The target was a DUF771 domain-containing protein from Carnobacterium, possibly represented here by just one domain. Its site was largely helical, with adjoining loops, and mixed charged residues with aromatic and aliphatic ones.

Target sequence: MALDELVNELIEIKVNEKMHQLKSEMDLFKPFFKINILSDEIEKTPKWIRENLCTDELMKKKLVKKIGGEWHFRNPEIFKYLHDEWWLKK

Starting antibody Fv: VH: EVQLLESGGGLVQPGGSLRLSCAASGFTLSNYPMSWVRQAPGKGLEWVSSISRKIGTGYYADSVKGRFTISRDNSKNTLYLQMNSLRAEDTAVYYCARTPPKGDLDEDNQAVWGQGTTVTVSS VL: QAVLTQPASLSASPGASASLTCTLRSGISVGDVWIYWYQQKPGSPPQYLLRYYSDSYKQQGSGVPSRFSGSKDASANAGILLISGLQSEDEADYYCMIDLFFRLVFGGGTKLTVL

In silico complex, binder last:
Amino acid sequence: MALDELVNELIEIKVNEKMHQLKSEMDLFKPFFKINILSDEIEKTPKWIRENLCTDELMKKKLVKKIGGEWHFRNPEIFKYLHDEWWLKK
Amino acid sequence: EVQLLESGGGLVQPGGSLRLSCAASGFTLSNYPMSWVRQAPGKGLEWVSSISRKIGTGYYADSVKGRFTISRDNSKNTLYLQMNSLRAEDTAVYYCARTPPKGDLDEDNQAVWGQGTTVTVSS
Amino acid sequence: QAVLTQPASLSASPGASASLTCTLRSGISVGDVWIYWYQQKPGSPPQYLLRYYSDSYKQQGSGVPSRFSGSKDASANAGILLISGLQSEDEADYYCMIDLFFRLVFGGGTKLTVL
């Protein structure tokens, strides 16, 4: 492998690493999260989230919806609901 | 070694502003929920503000909501508290605190407190 | 009603045990939350002692003696910090804390006196 080919390959590897990192960070700002992002952020298992947050009540509040068999959660409103209402208004 | 070092405290007049900094070392600040907790002279601990780890959403006690803003600069590994419209009742030692991730019991994932920085709001 | 209630003071003899309680208000089950415990001596910042969810999910703070332990009393809806073999250096203020979705709630603190 010529030196210029090796240098270009190393640059491509680094660019791909940076692009993956940027894509992951951009997913945090989408108007809806999938369950894995919510699980990581609030530190509750996906099972807990399905049992407690994927309810008719929260769907009527437009905080959660099911799209293509997967649960999606409204950003940032799901966090505001949890912070303001989940424990303190029960 | 995991450390938190607060700075930016001082004497300020009512209605004034102050920005506190908390420099973190030994860990990546955006991997942990971070908080400001204050303690008025002779009083207990009072939560002021928190920032979520990845998304970076700020949360505030009712007593400071609308006046204080929590933020971080990941490139400097530093947490901030911007305090506006300060009142006498904001006088306290302000601590920066790290809360460990609940599902991670690794010995290195301990709760950590800084040494505090003193804010005095007085005419 | 305060979210967390701690007795303001507690006294115990050297060598005895002290049981510090942290009672949650009605509507928040102690079984659903992690209980964090901190020790604070005069003139110093708080120090992390331990956190407790269950016997399977708990963490001792680094360097914290094993005579400090956490538990829960479900019938009293309370977290408990047990300090066995009390020493004079255990005289301090003790705070419990819970995290309610990014809202940290502290108890009022218990001043432990070792006499």

Residues are numbered sequentially along each chain, and binder positions are marked VH or VL. All structures and binding effects below were computed, and confirming them would take experiments.

In the starting model, CDR-H2 and CDR-H3 met the target's acidic D40, E41 and E43, while CDR-L1 and CDR-L3 gathered around its H83 and W87. Each design was made from the running best, and its mutations were carried forward only if it improved on it.

Y to E at VH position 59, in CDR-H2, was predicted to weaken binding greatly. The tyrosine had rested against target H83, and with glutamate the complex could not be modelled reliably. A flexible acid was probably a poor substitute for a broad ring.

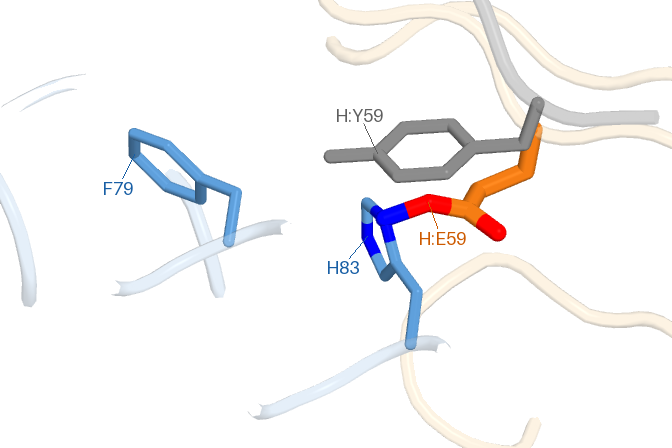
Y to E at VH 59 is shown near target F79 and H83, with the old side chain gray, the new one orange and target residues blue. The close-ups each come from a single predicted structure, whose polar contacts are dashed; a bond that most other predictions lack is treated as absent in the text.

D to R at VL position 32, in CDR-L1, was computed to be unfavorable. The aspartate had lain against target W87, whereas the arginine variant had no dependable placement. Reversing the charge near target K90 may have introduced repulsion.

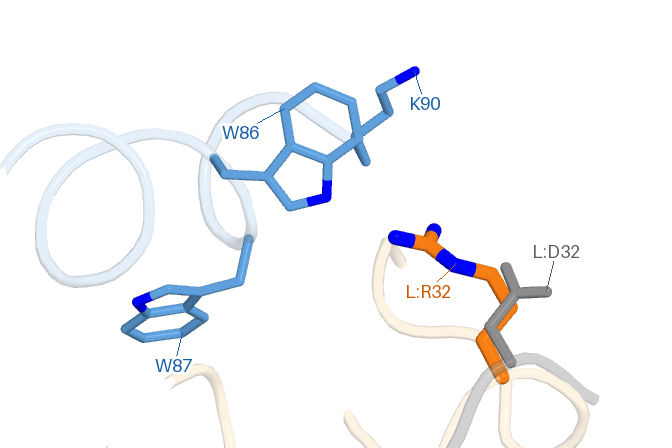
D to R at VL 32 is shown with target W86, W87 and K90.

L to S at VL position 100, in CDR-L3, was predicted to weaken binding. Serine still touched target W87, but its neighbors rearranged. VL V3 and R103 gained contact with that ring while VL D32 and F101 lost it, and VL R103 lost its salt bridge to target D84. Leucine's bulk may have held these residues in place.

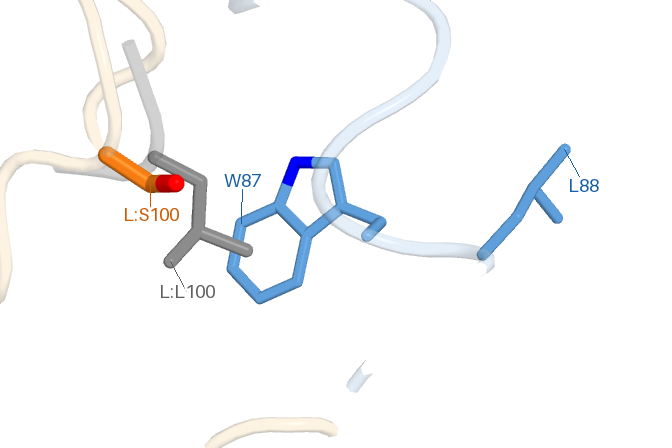
L to S at VL 100 appears beside target W87 and L88.

D to E at VL position 32 was computed to be favorable, and this design became the running best. Where aspartate had packed against target W87, the longer glutamate only grazed W87 and K44, and the VH I55 backbone lost a hydrogen bond to target E41. These contacts did not explain the gain, although extending a negative charge toward target lysines may have helped.

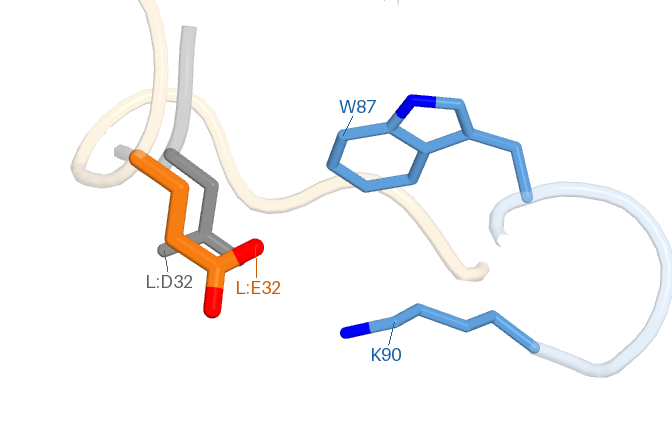
D to E at VL 32 is drawn with target W87 and K90.

I to F at VL position 28, in CDR-L1, was predicted to weaken binding sharply. Both side chains lay against target W87, and framework residue VH W47 gained contact with target H83. The contacts left the penalty unexplained, but a flat ring may have fitted less well than branched isoleucine.

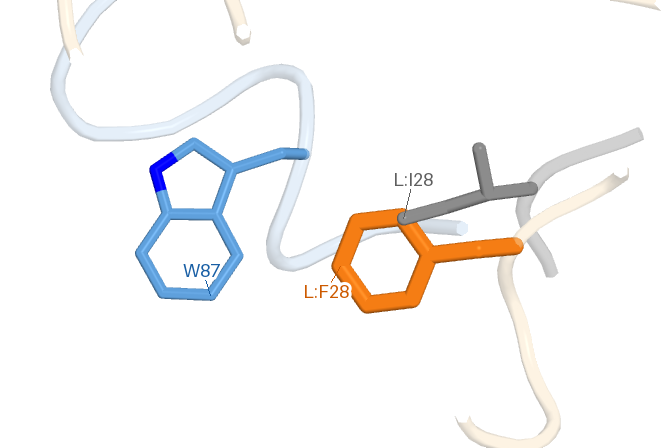
I to F at VL 28 is shown beside target W87.

Y to F at VH position 59, combined with R to Y at VL position 103 in CDR-L3, was computed to be strongly unfavorable. Both original residues had touched target H83. The arginine had also hydrogen-bonded to its side chain and backbone and formed a salt bridge with target D84. No reliable binding arrangement emerged, and the cost of removing the VH hydroxyl could not be separated from that of replacing the arginine.

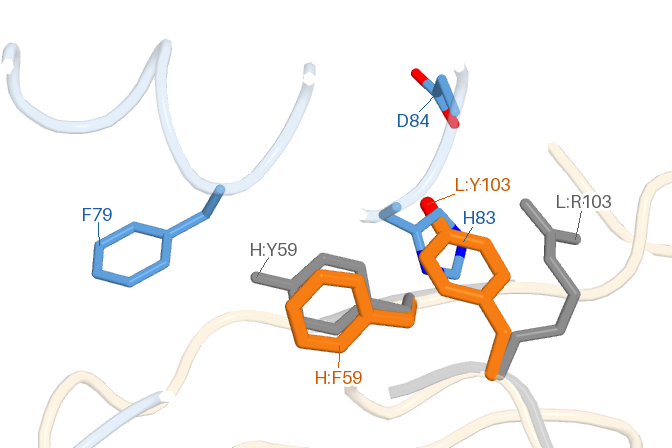
R to Y at VL 103 and Y to F at VH 59 are overlaid on the earlier design's pose, near target F79, H83 and D84.

G to I at VL position 27, in CDR-L1, together with R to Y at VL position 103, was predicted to weaken binding greatly. The glycine had only brushed target K90, and the new complex was too uncertain to interpret. Losing the arginine's bonds to target H83 and D84 was a plausible cause shared with the previous design, though neither design isolated it.

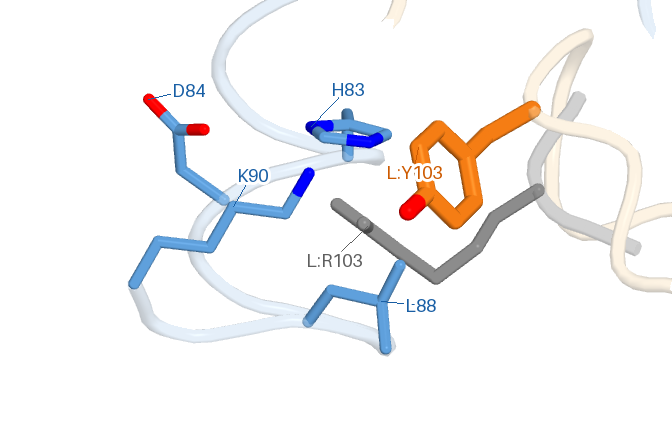
R to Y at VL 103 appears with target H83, D84, L88 and K90.

Y to S at VH position 59 was computed to be highly unfavorable, and it gave no trustworthy model of the complex. Serine kept a hydroxyl but lacked the ring that had met target H83. As with glutamate, a polar group alone seemed unable to replace that packing.

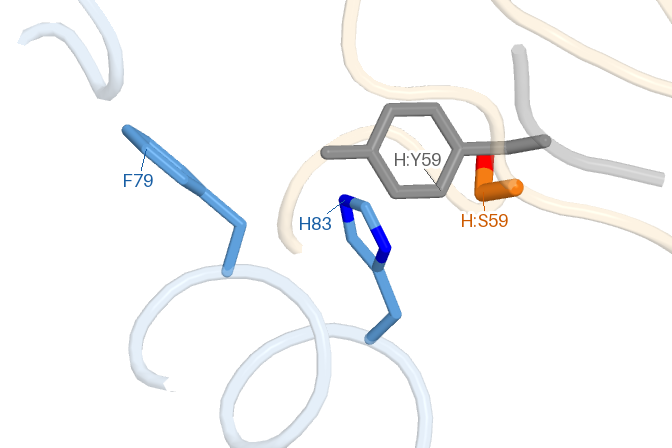
Y to S at VH 59 is drawn near target F79 and H83.

R to Y at VH position 53, in CDR-H2, was predicted to weaken binding severely. Arginine had formed a salt bridge with target D40 and a hydrogen bond to its backbone, whereas tyrosine scarcely reached it. VL F102 also lost contact with target I42. This acidic spot apparently called for a long, positive hydrogen-bond donor.

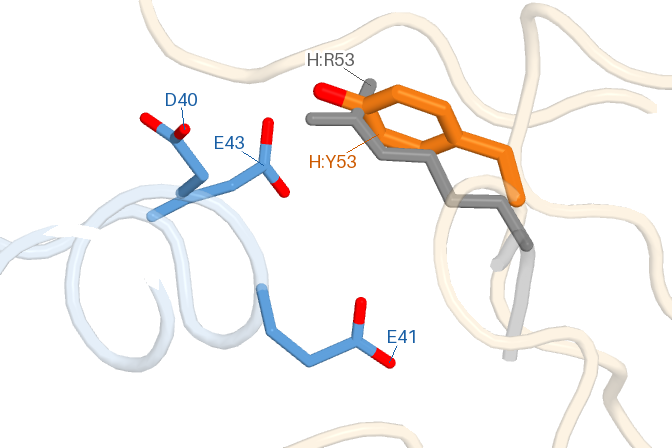
R to Y at VH 53 is shown with target D40, E41 and E43.

K to W at VH position 54, in CDR-H2, paired with G to I at VL position 27, was computed to be unfavorable. Tryptophan leaned on target E41 where lysine had touched L28, and isoleucine reached target L88. Meanwhile, VH R53 lost its salt bridge to target D40. That loss may have outweighed the new packing, but neither mutation could be blamed alone.

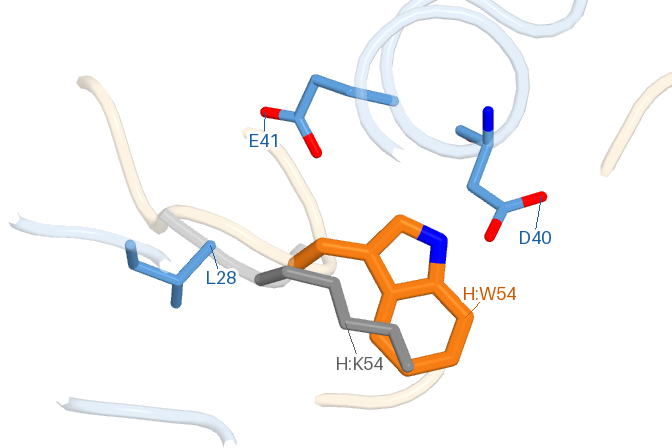
K to W at VH 54 appears near target L28, D40 and E41.

With F to H at VL position 102, in CDR-L3, binding was predicted to weaken. Packing against target E41 and I42 gave way to a hydrogen bond with the E41 backbone. VH T57 and Y59 also gained hydrogen bonds to E41, while VH R53 lost its bond to the target D40 backbone. Polar groups must shed water to pair up, so the new bonds may not have repaid the lost packing.

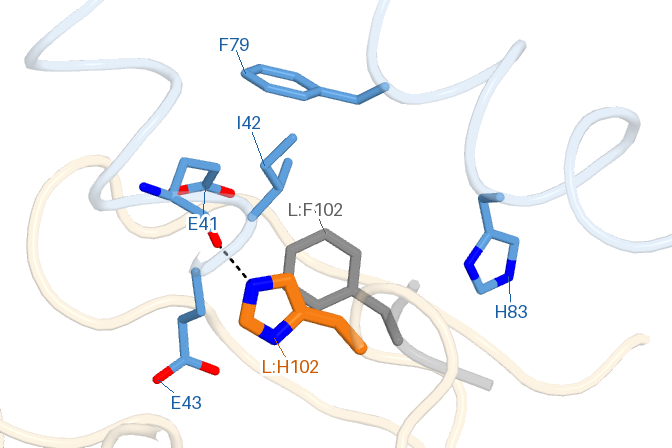
F to H at VL 102 is drawn with target E41, I42, E43, F79 and H83.

F to N at VL position 101, in CDR-L3, was computed to be very unfavorable. Phenylalanine had nestled among target I42, K44, W48, L82, W86 and W87, with its backbone hydrogen-bonded to H83. The variant could not be placed with confidence, probably because small, polar asparagine could not fill this mostly hydrophobic pocket.

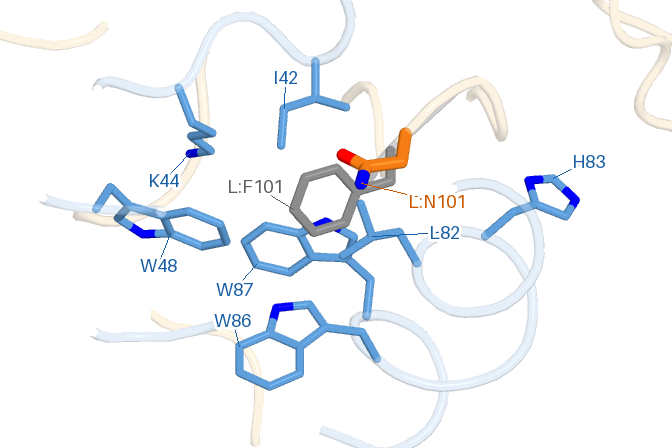
F to N at VL 101 is shown among target I42, K44, W48, L82, H83, W86 and W87.

S to G at VH position 52, in CDR-H2, was predicted to strengthen binding and joined VL E32 in the running best. Serine's hydrogen bond to target E41 disappeared, but the backbones of VH R53 and K54 now bonded to E41, and VH W47 met target H83. Removing the side chain may have let the loop settle around the glutamate.

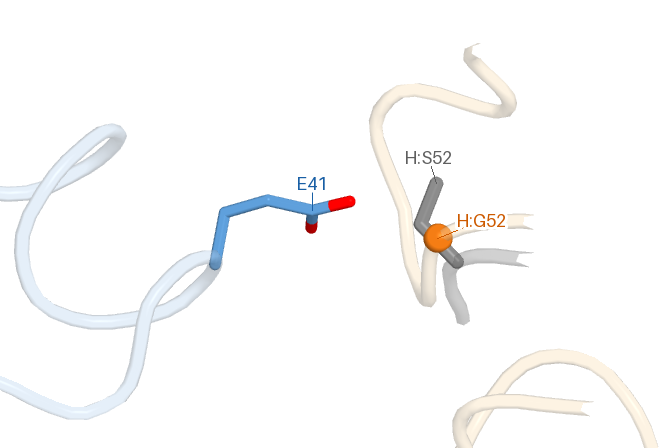
S to G at VH 52 appears beside target E41.

F to Y at VL position 101 was predicted to weaken binding greatly. Only a hydroxyl had been added to the ring that filled the target's pocket, yet no convincing bound arrangement remained. The pocket probably lacked room or a polar partner for that group.

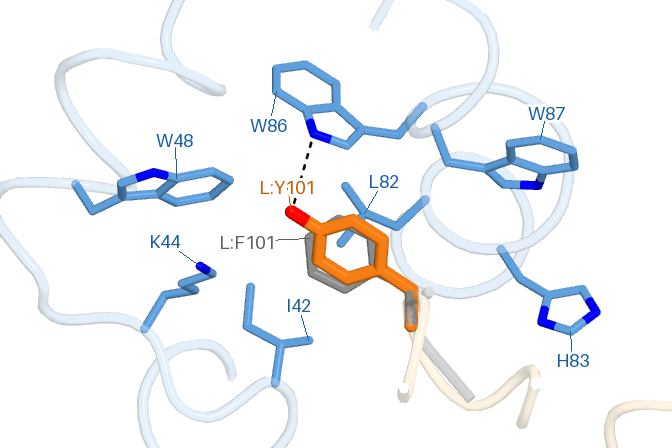
F to Y at VL 101 is drawn among target I42, K44, W48, L82, H83, W86 and W87.

I to F at VH position 55 in CDR-H2, with P to R at VH position 101 in CDR-H3, was computed to be favorable, and both entered the running best. Isoleucine had contacted target E41 and F79, and phenylalanine additionally reached L28, F33, I37 and N75. Proline had hardly met target E43, whereas arginine formed salt bridges with D40 and E43. Better hydrophobic coverage and charge pairing could each have helped, despite lost contacts between VH Y59 and target F79 and between VL R25 and target L88.

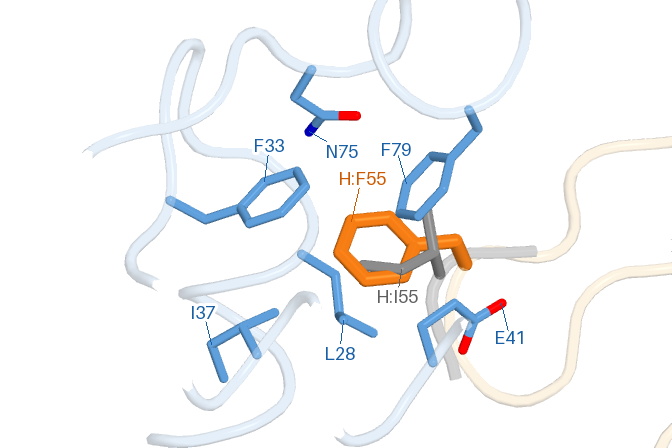
I to F at VH 55 is shown with target L28, F33, I37, E41, N75 and F79.

G to L at VH position 103, in CDR-H3, plus F to Y at VL position 101, was computed to be strongly unfavorable. Leucine pressed against target E43, which glycine had only skimmed. Tyrosine stayed at the pocket but lost phenylalanine's contacts with target I42 and W48. Given its earlier effect alone, tyrosine was the likelier cause.

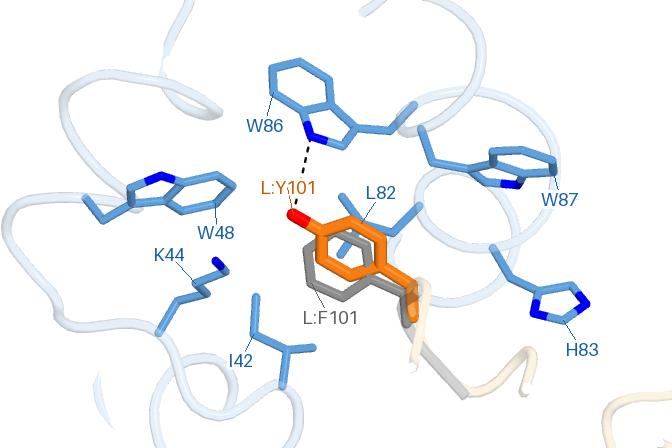
F to Y at VL 101 appears with target I42, K44, W48, L82, H83, W86 and W87.

R to Y at VL position 103, on its own, was predicted to weaken binding sharply. Tyrosine still touched target H83 but made neither the hydrogen bonds to it nor the salt bridge to D84. VH R101 and K102 also lost their salt bridges to target E43. Packing evidently could not replace arginine's charge and donors, which supported the reading of the earlier paired mutations.

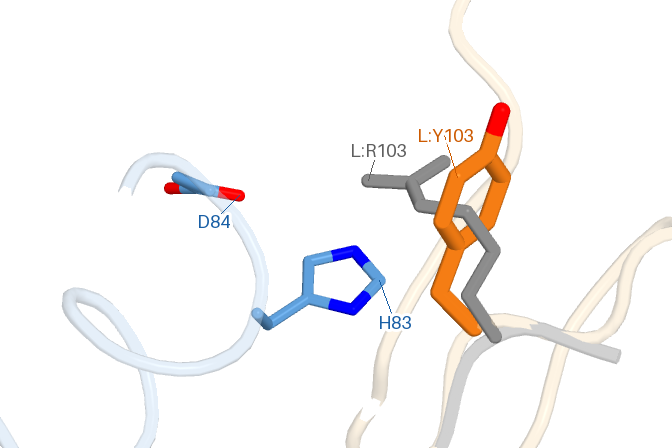
R to Y at VL 103 is drawn beside target H83 and D84.

P to E at VH position 33, in CDR-H1, with G to S at VH position 52, was predicted to strengthen binding, and both were kept. The restored serine hydrogen-bonded to target E41 again, while VH R53 lost its backbone bond to E41 and VH F55 left target N75. Glutamate put a like charge near target E43, which proline had only brushed. The contacts did not explain this gain. Since glycine had earlier beaten serine, the preference at VH 52 may have depended on its surroundings.

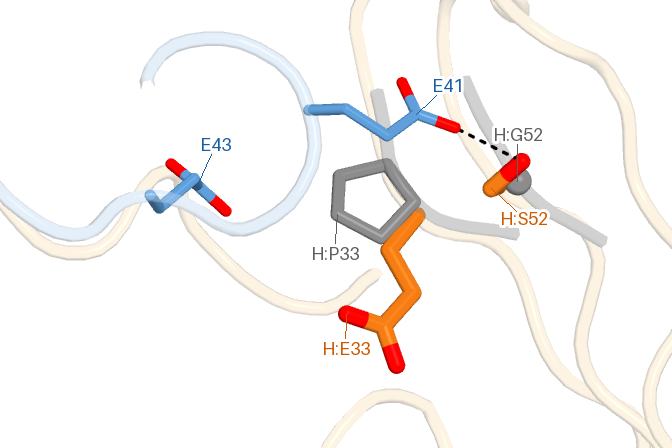
G to S at VH 52 and P to E at VH 33 are shown with target E41 and E43.

This design was the best overall and was computed to be far more favorable than the start. It differed by VH E33, F55 and R101 and by VL E32, with VH 52 back at serine.

Final sequence: VH: EVQLLESGGGLVQPGGSLRLSCAASGFTLSNYEMSWVRQAPGKGLEWVSSISRKFGTGYYADSVKGRFTISRDNSKNTLYLQMNSLRAEDTAVYYCARTPRKGDLDEDNQAVWGQGTTVTVSS VL: QAVLTQPASLSASPGASASLTCTLRSGISVGEVWIYWYQQKPGSPPQYLLRYYSDSYKQQGSGVPSRFSGSKDASANAGILLISGLQSEDEADYYCMIDLFFRLVFGGGTKLTVL

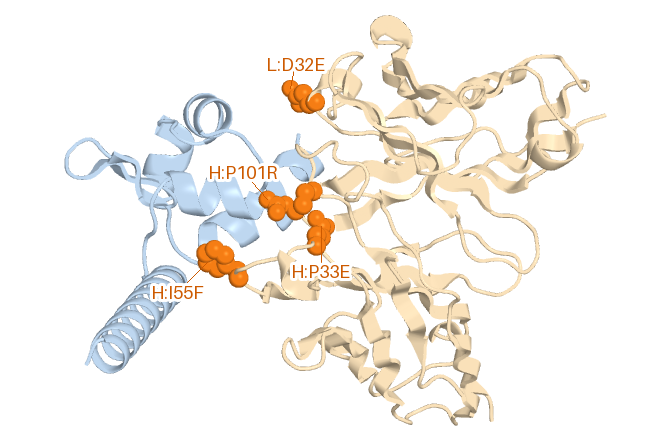
The whole final complex is shown with the target pale blue, the binder pale orange and side chains that differ from the start as orange spheres.

Taken together, the predictions favored a binder that matched both the hydrophobic and the acidic parts of this site. Phenylalanine suited VL 101, in the pocket lined by target I42, W48, L82, W86 and W87, and also VL 102 beside it. Aliphatic VL I28 and L100 and acidic VL E32 suited the surroundings of target W87, while VH Y59 supplied a ring against H83.

The target's acids favored arginine at VH 53 for D40 and at VL 103 for D84 and neighboring H83. An aromatic at VH 55 and an arginine at VH 101 were favored as a pair, whereas the role of VH E33 remained unclear. The predictions argued against polar groups at VL 101 or 102, small or acidic replacements at VH 59, serine at VL 100, a ring at VL 28, positive charge at VL 32, and trading salt-bridging arginines for aromatic bulk.